Interviewer: The target is an acetyltransferase from Micrococcaceae: MPADFPEVRRITRDAYLRAGHFAADHPYMSVLEDVEHRAEHAQVWVAEAAGKVVAAVTLTFAGQPYSEIAQDGELEFRMLAVHPAHQGGGVGRAVVGEIVEHARRLRGIGAISITSARFMERAHKLYESLGFRRAPERDWYVPGQDVLLWVFALEV

The starting minibinder is: GKLPADAIGTGFSAEHLLASPEALQFYKLRFRQKALRAAKNGDERGVESRVENYREVIREVEEGSPEIAEEMREYLREVEREAAEELRR

Backbone model:
Amino acid sequence: MPADFPEVRRITRDAYLRAGHFAADHPYMSVLEDVEHRAEHAQVWVAEAAGKVVAAVTLTFAGQPYSEIAQDGELEFRMLAVHPAHQGGGVGRAVVGEIVEHARRLRGIGAISITSARFMERAHKLYESLGFRRAPERDWYVPGQDVLLWVFALEV
Amino acid sequence: GKLPADAIGTGFSAEHLLASPEALQFYKLRFRQKALRAAKNGDERGVESRVENYREVIREVEEGSPEIAEEMREYLREVEREAAEELRR
């Protein structure tokens, strides 16, 4: 919902900056904050607790502008952000679990795929606990850097 | 610094590409990676869809900088040549 965009933008910025991954002036922060462009080219989901947005995630499919690695028949999700005050409380797991159930209801979708940095160990454990498995043959390097990103996939 | 997995990749608007040489270079290189990966897998439709998305961004960039749009078109021609070669393998 467009009314949620300011909250999505705030949560995304806060989650990524507080995790220490980006400086506030890094060019990619403006991409993370451009919720209007993202909602026009992908599906933006929010999770609420007590009437406020506590998490957001972006769903996309093969061939769409926000897809990084999806193949035909895959749902891909990106830019999962959980409000810092709710991290560690199961919100991330609940959101990913809902994505899994959603994918199972979609015609023509047989898998979910996601890219994750190797150092994101809690995220990896979360994905594995929901049945995601490494797909090392799909890993890819950040352009211009010697940084390998891991791909996880789940058949649904 | 650190590179979060879910924050890296495409999603740049024309406005971002016009404002940041670093974003432009990342976008071009990542487009090439994705197009060539699709080509190596024999996924001709995957190559076509990525090229079309890139062309649409060129059309938007043109309004702000014909020079950057031309740079992107030259790069596209090289990537298309590389992808066609990979598909013929």
């Amino acid at each position: 919902m467009p009314a949620d965009f300011p909250e999505v933008r705030r949560i995304t910025r806060d989650a990524y900056l507080r995790a220490g991954h980006f400086a506030a002036d890094h060019p990619y922060m403006s991409v993370l904050e451009d919720v209007e462009h993202r909602a026009e080219h992908a599906q933006v989901w929010v999770a609420e607790a007590a009437g406020k947005v506590v998490a957001a995630v972006t769903l996309t499919f093969a061939g769409q502008p926000y897809s990084e690695i999806a193949q035909d028949g895959e749902l891909e999700f990106r830019m999962l952000a959980v409000h810092p005050a709710h991290q560690g409380g199961g919100v991330g797991r609940a959101v990913v679990g809902e994505i899994v159930e959603h994918a199972r209801r979609l015609r023509g979708i047989g898998a979910i795929s996601i890219t994750s940095a190797r150092f994101m160990e809690r995220a990896h454990k979360l994905y594995e606990s929901l049945g995601f498995r490494r797909a090392p043959e799909r890993d890819w390097y950040v352009p211009g850097q010697d940084v390998l990103l891991w791909v996880f996939a789940l058949e649904v | 610094g650190k590179l979060p997995a879910d924050a890296i990749g495409t999603g740049f608007s024309a406005e971002h590409l016009l404002a940041s040489p670093e974003a432009l270079q990342f976008y071009k290189l990542r487009f090439r990676q994705k197009a060539l990966r699709a080509a190596k897998n024999g996924d001709e439709r995957g190559v076509e869809s990525r090229v079309e998305n890139y062309r649409e961004v060129i059309r938007e960039v043109e309004e702000g900088s014909p020079e950057i749009a031309e740079e992107m078109r030259e790069y596209l021609r090289e990537v298309e040549r590389e992808a066609a070669e990979e598909l013929r393998r």

Designer: Every structure and binding outcome here comes from prediction, and nothing has been measured.

Interviewer: Binder R37, in helix 2, hydrogen-bonds to the backbone of target R138 and D139. Is predicted binding gained or reduced with R37Y?

Designer: Greatly reduced, so the start remains the running best. The variant has no reliable pose. Tyrosine probably cannot replace arginine's reach and its ability to donate hydrogen bonds to several backbone carbonyls.

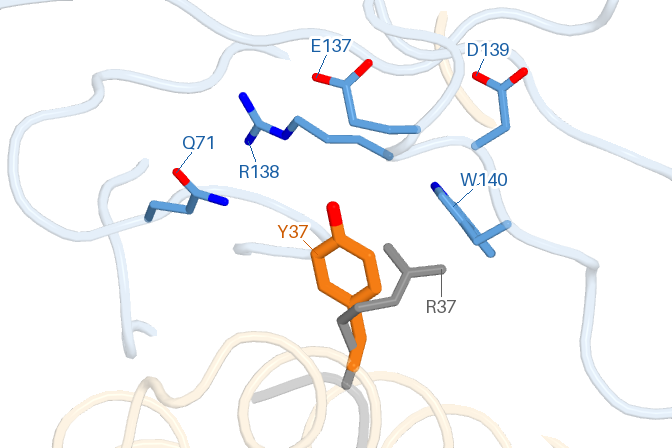
R37Y, with the old side chain in gray, the new one in orange, and target residues including E137, R138 and D139 in blue. Here and below, any dashes link polar atoms that lie close in one sampled model; a bond that most other predictions lack is treated as absent in the text.

Interviewer: On the same helix, binder Q33 hydrogen-bonds to the backbone of target Y141 and rests against P143. Will Q33Y let the binder engage the target more strongly?

Designer: No, the prediction is far weaker engagement, with no dependable placement. A rigid ring likely cannot reproduce the backbone bond made by glutamine's amide.

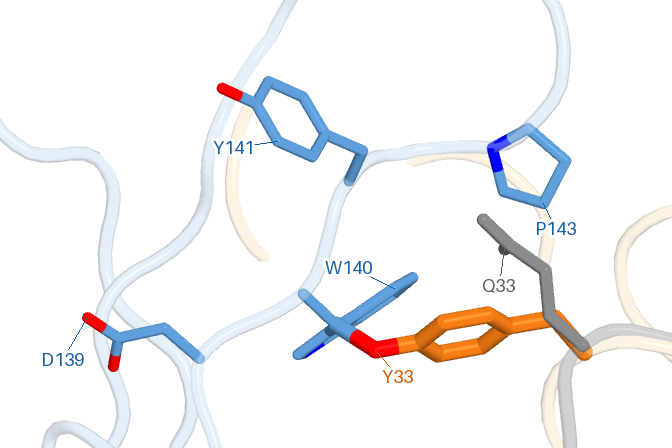
Q33Y beside target W140, Y141 and P143.

Interviewer: Binder S49, in helix 3, only grazes target G63. Would the S49F variant be preferred over the running best?

Designer: No, the running best is predicted to bind better. The variant's pose is uncertain, but there may be too little room for a ring beside that target loop.

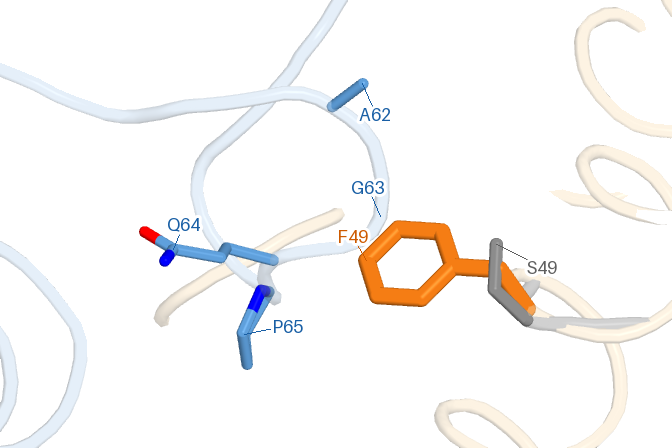
S49F, overlaid on the earlier pose, near target G63, Q64 and P65.

Interviewer: Binder R30, in helix 2, forms a salt bridge with target E68, bonds to its backbone, and lies against W140 and P143. Does R30F weaken or strengthen the grip?

Designer: It sharply weakens the predicted grip, and no trustworthy pose emerges. Phenylalanine could suit the nearby rings, but it offers E68 neither charge nor a hydrogen bond, which probably explains the loss.

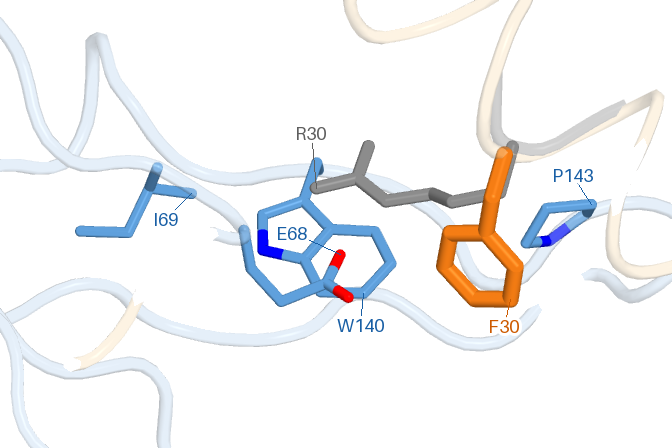
R30F, overlaid on the earlier pose, with target E68, W140 and P143.

Interviewer: F12, in the binder's opening loop, sits against target Y28 and V31. Is binding gained or reduced with F12Q?

Designer: Predicted binding is heavily reduced. The new contacts cannot be read with confidence, but a polar amide seems a poor match for this hydrophobic patch.

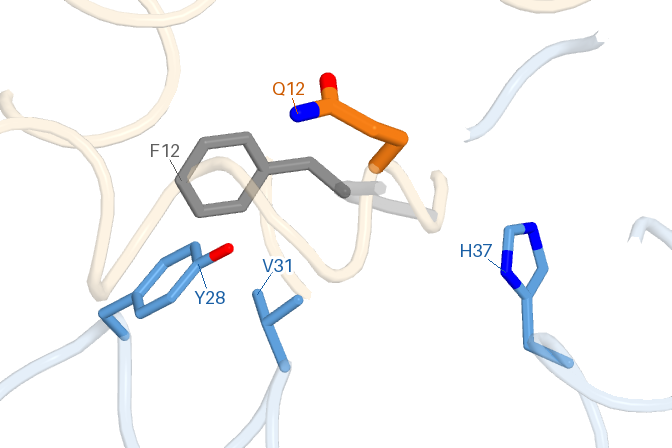
F12Q, overlaid on the earlier pose, with target Y28, V31 and H37.

Interviewer: Next door, binder G11 hydrogen-bonds through its backbone to target Y66. Will G11I make engagement stronger?

Designer: No, it is expected to be weaker, and the pose is unresolved. The loop may need glycine's small size or the unusual backbone angles it allows.

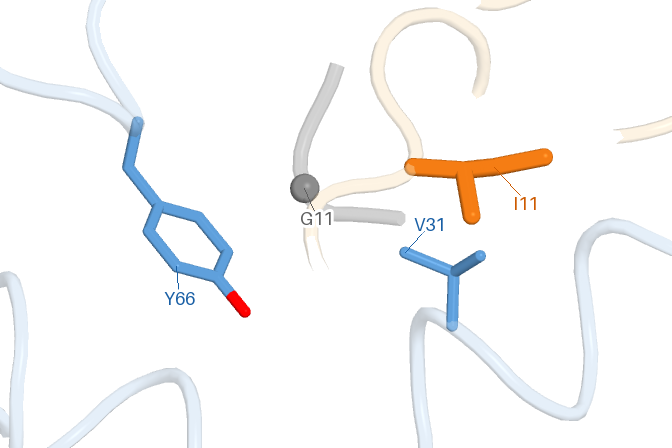
G11I near target V31 and Y66.

Interviewer: Binder A23, in helix 2, has no consistent contact with the target. Would A23L be preferred over the running best?

Designer: Yes, it is predicted to bind far better and becomes the running best. Leucine reaches target P27 and Y28, probably covering hydrophobic surface that alanine is too short to touch. Elsewhere, binder K34 gains a salt bridge with target E68 and binder S49 settles against target G63, while some contacts from the opening loop drop away.

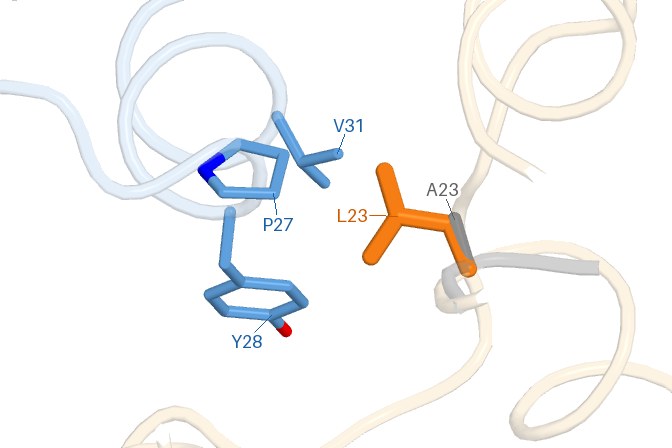
A23L beside target P27, Y28 and V31.

Interviewer: With L23 in place, D6 in the binder's loop lies against target Y16. Does D6V weaken or strengthen the grip?

Designer: Neither, the modelled grip is essentially unchanged, so D6 stays. Valine only brushes Y16, while binder A7 gains packing against target F22 and Y28 and loses a backbone bond to R78. These shifts may offset each other.

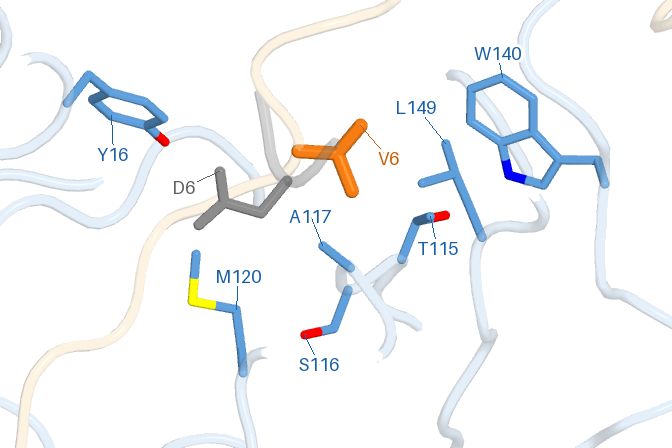
D6V with target Y16, A117 and M120.

Interviewer: Binder H16, in helix 1, touches target S30, V31 and D34 and bonds to the backbone of S30. Is binding gained or reduced with H16Y?

Designer: Neither, predicted binding is about the same, and H16 stays. Tyrosine keeps those contacts and adds a hydrogen bond to target D34, while binder A5 loses touch with target A117. The extra bond may merely replace one with water.

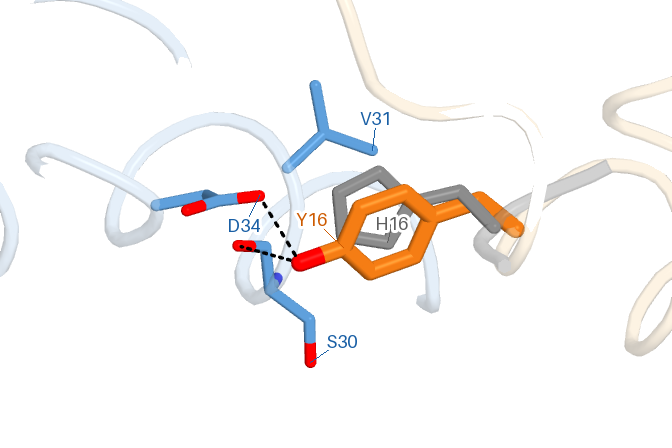
H16Y beside target S30, V31 and D34.

Interviewer: Binder Q33 still meets the backbone of target Y141 and the ring of P143, and binder S49 rests on target G63. Will Q33V with S49Q strengthen engagement?

Designer: No, computed engagement is far weaker, with no convincing pose, so neither mutation is kept. Valine cannot make glutamine's hydrogen bond, which fits the Q33Y result, but a larger residue at binder position 49 may also hurt. This design cannot separate the two.

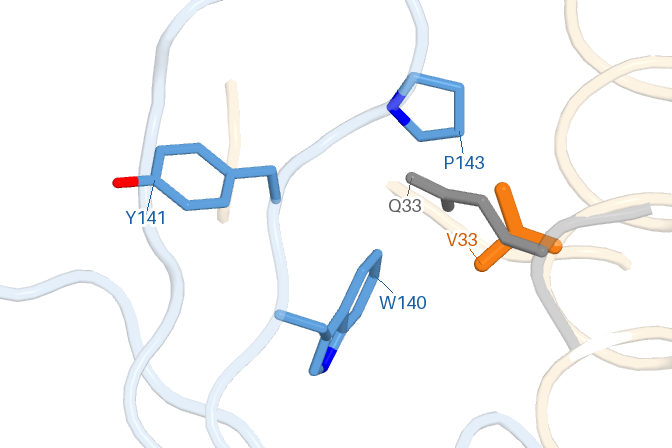
Q33V near target W140, Y141 and P143.

Interviewer: Binder G46, in helix 3, makes no lasting target contact. Would G46L be preferred over the running best?

Designer: Yes, it is predicted to bind better, and L46 joins L23 in the running best. Leucine lightly touches target A62, G63 and A70, and binder D43 no longer sits near the like charge of target D72. Less repulsion could help, as could a steadier helix once glycine is replaced. Such faint contacts alone hardly explain the gain.

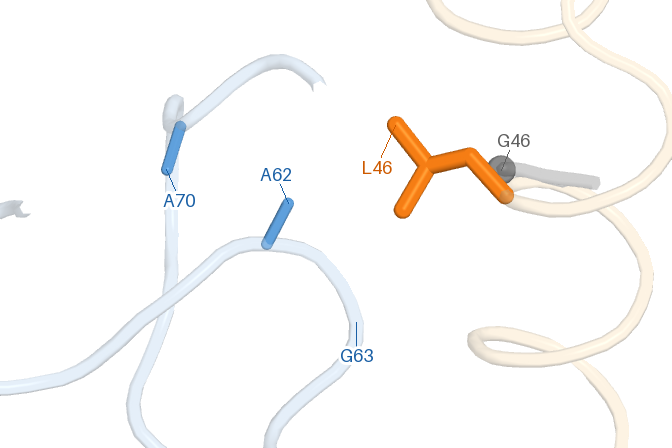
G46L with target A62, G63 and A70.

Interviewer: Binder L3, in the loop, now touches target F22 and Y28, and binder L29, in helix 2, touches target P143. Do L3F and L29S together weaken or strengthen the grip?

Designer: Neither, the predicted grip holds about level, and the pair is not carried forward. Phenylalanine finds no stable contact, while serine still meets P143. Neither leucine appears essential, though opposing effects could be hidden.

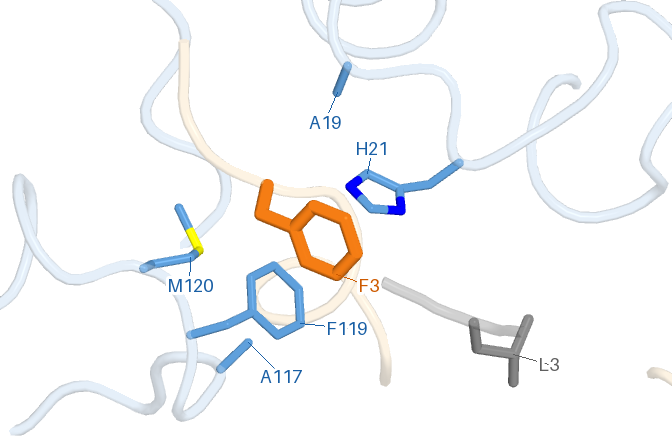
L3F, with the old binder overlaid on the new pose, near target A19, H21 and M120.

Interviewer: Binder G11 still makes its backbone bond to target Y66. Is binding gained or reduced with G11L?

Designer: Reduced in the prediction, so glycine stays. Leucine touches target H37, H41, P65 and Y66, but the bond to Y66 disappears, as does one from binder A7 to target R78. As with isoleucine, a bulky side chain probably disturbs the loop's shape, at a cost that added packing does not repay.

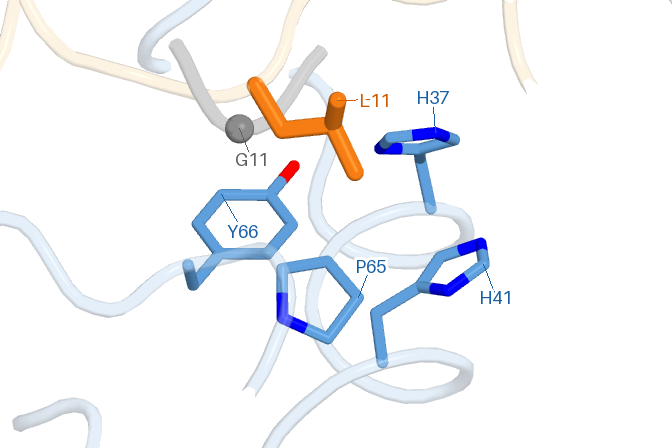
G11L among target H37, H41, P65 and Y66.

Interviewer: Binder K34, in helix 2, bonds to the backbone of target S67 and lies along E68, forming a salt bridge. Will K34W let the binder engage more strongly?

Designer: No, it is predicted to engage far less strongly. Tryptophan contacts target E68, I69 and W140, but both of lysine's polar links vanish, and binder T10 loses its side-chain bond to E68. As with R30F, this region seems to need a positive hydrogen-bond donor more than a ring.

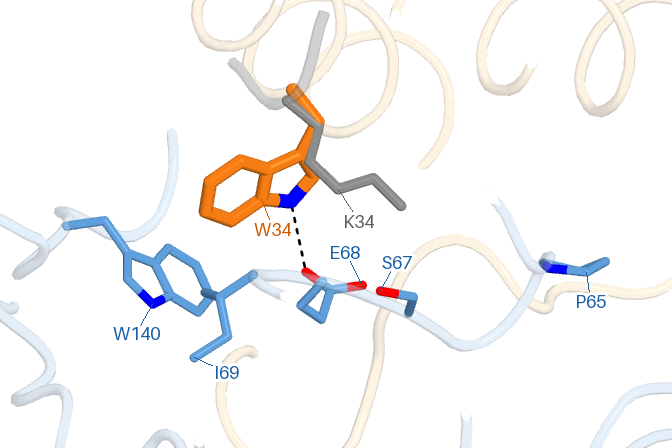
K34W beside target S67, E68, I69 and W140.

Interviewer: In the loop, binder A7 nestles against target Y16 and L32, and its backbone bonds to Y28 and R78. Would A7W be preferred over the running best?

Designer: No, neither is predicted to bind better, so A7 stays. Tryptophan trades those contacts for packing against target F22. The contacts do not explain why so large a change costs so little.

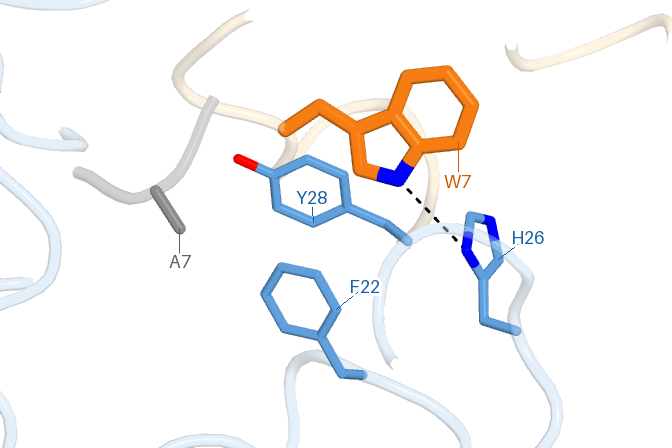
A7W, with the old binder overlaid on the new pose, near target F22, H26 and Y28.

Interviewer: Binder I8 touches target W140 and V142, and its backbone bonds to R78. Does I8V weaken or strengthen the grip?

Designer: Neither, the computed grip is much the same, and I8 stays. The shorter valine loses V142 but keeps W140 and the backbone bond, suggesting that the extra reach adds little.

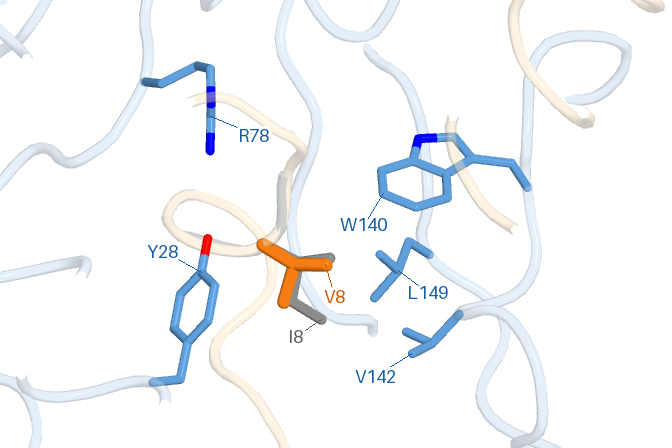
I8V with target R78, W140 and V142.

Interviewer: Binder F12 lies against target Y28 and V31, while binder V57, in helix 3, has no regular target contact. Is binding gained or reduced with F12M plus V57K?

Designer: Predicted binding is gained, and both enter the running best. Methionine keeps the V31 contact, lysine just reaches target H37, and binder H16 adds a hydrogen bond to target S30. Unlike glutamine, methionine preserves hydrophobic character at position 12, but neither mutation can be credited alone.

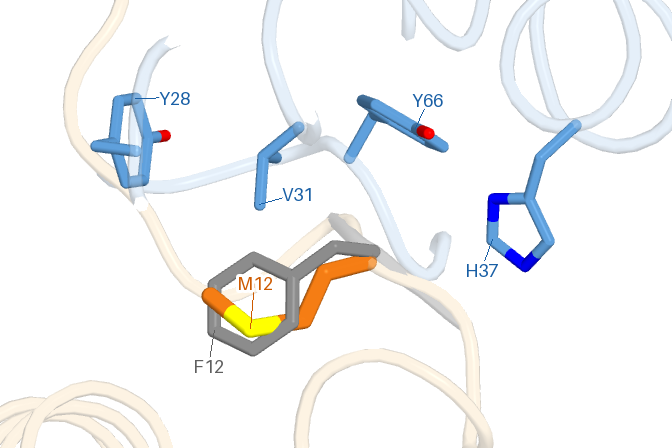
F12M near target Y28, V31, H37 and Y66.

Interviewer: In the loop, binder T10 bonds to target E68 through both backbone and side chain, and binder M12 touches target V31. Will T10R with M12F strengthen engagement?

Designer: No, modelled engagement is far weaker, and neither is kept. Arginine touches target M79 but loses the E68 bonds and sits near the positive charge of R78. Phenylalanine again meets target Y28 and V31. Since earlier designs accommodate F12, T10R is the likelier cause, though it is not isolated.

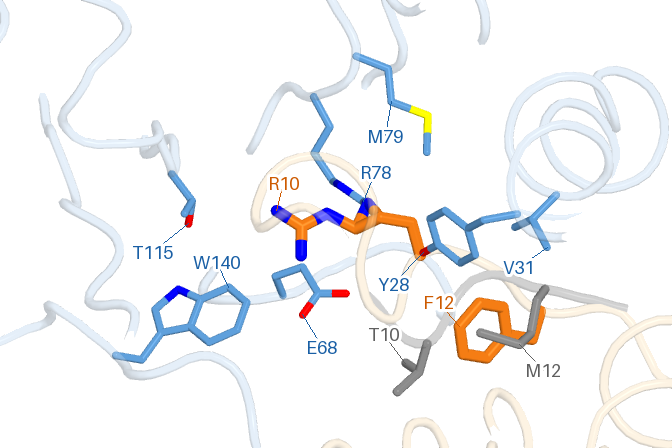
T10R and M12F, with the old binder overlaid on the new pose, near target Y28, V31, E68, R78 and M79.

Interviewer: Which design ranks best overall?

Designer: The one carrying F12M, A23L, G46L and V57K. It is predicted to bind far better than the start, with a confidently modelled interface.

Its sequence is: GKLPADAIGTGMSAEHLLASPELLQFYKLRFRQKALRAAKNGDERLVESRVENYREKIREVEEGSPEIAEEMREYLREVEREAAEELRR

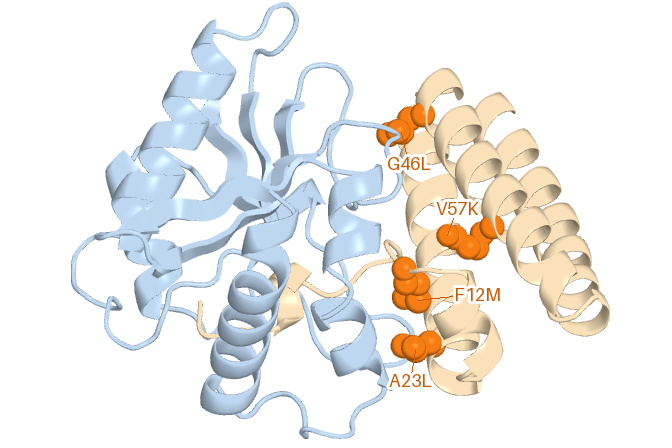
The whole final complex, with the target pale blue, the binder pale orange, and side chains that differ from the start as orange spheres.

Interviewer: What does this target want from a binder?

Designer: The predictions favor long polar side chains on binder helix 2: positive R30 and K34 at target E68, and Q33 and R37 bonding to the target backbone between E137 and Y141. They also favor hydrophobic cover for target P27, Y28 and V31, from leucine at binder position 23 and methionine or phenylalanine at 12. In helix 3, leucine is preferred to glycine at 46, a small residue appears to suit 49, and lysine at 57 is supported only alongside M12.

In the binder's loop, they favor keeping G11 and probably T10 for their bonds to target Y66 and E68. Binder positions 6, 7, 8 and 16 tolerate the mutations tried, as do 3 and 29 together. The predictions argue against aromatic replacements for helix 2's polar anchors, bulk at 11, a polar amide at 12 and, probably, a positive charge beside target R78.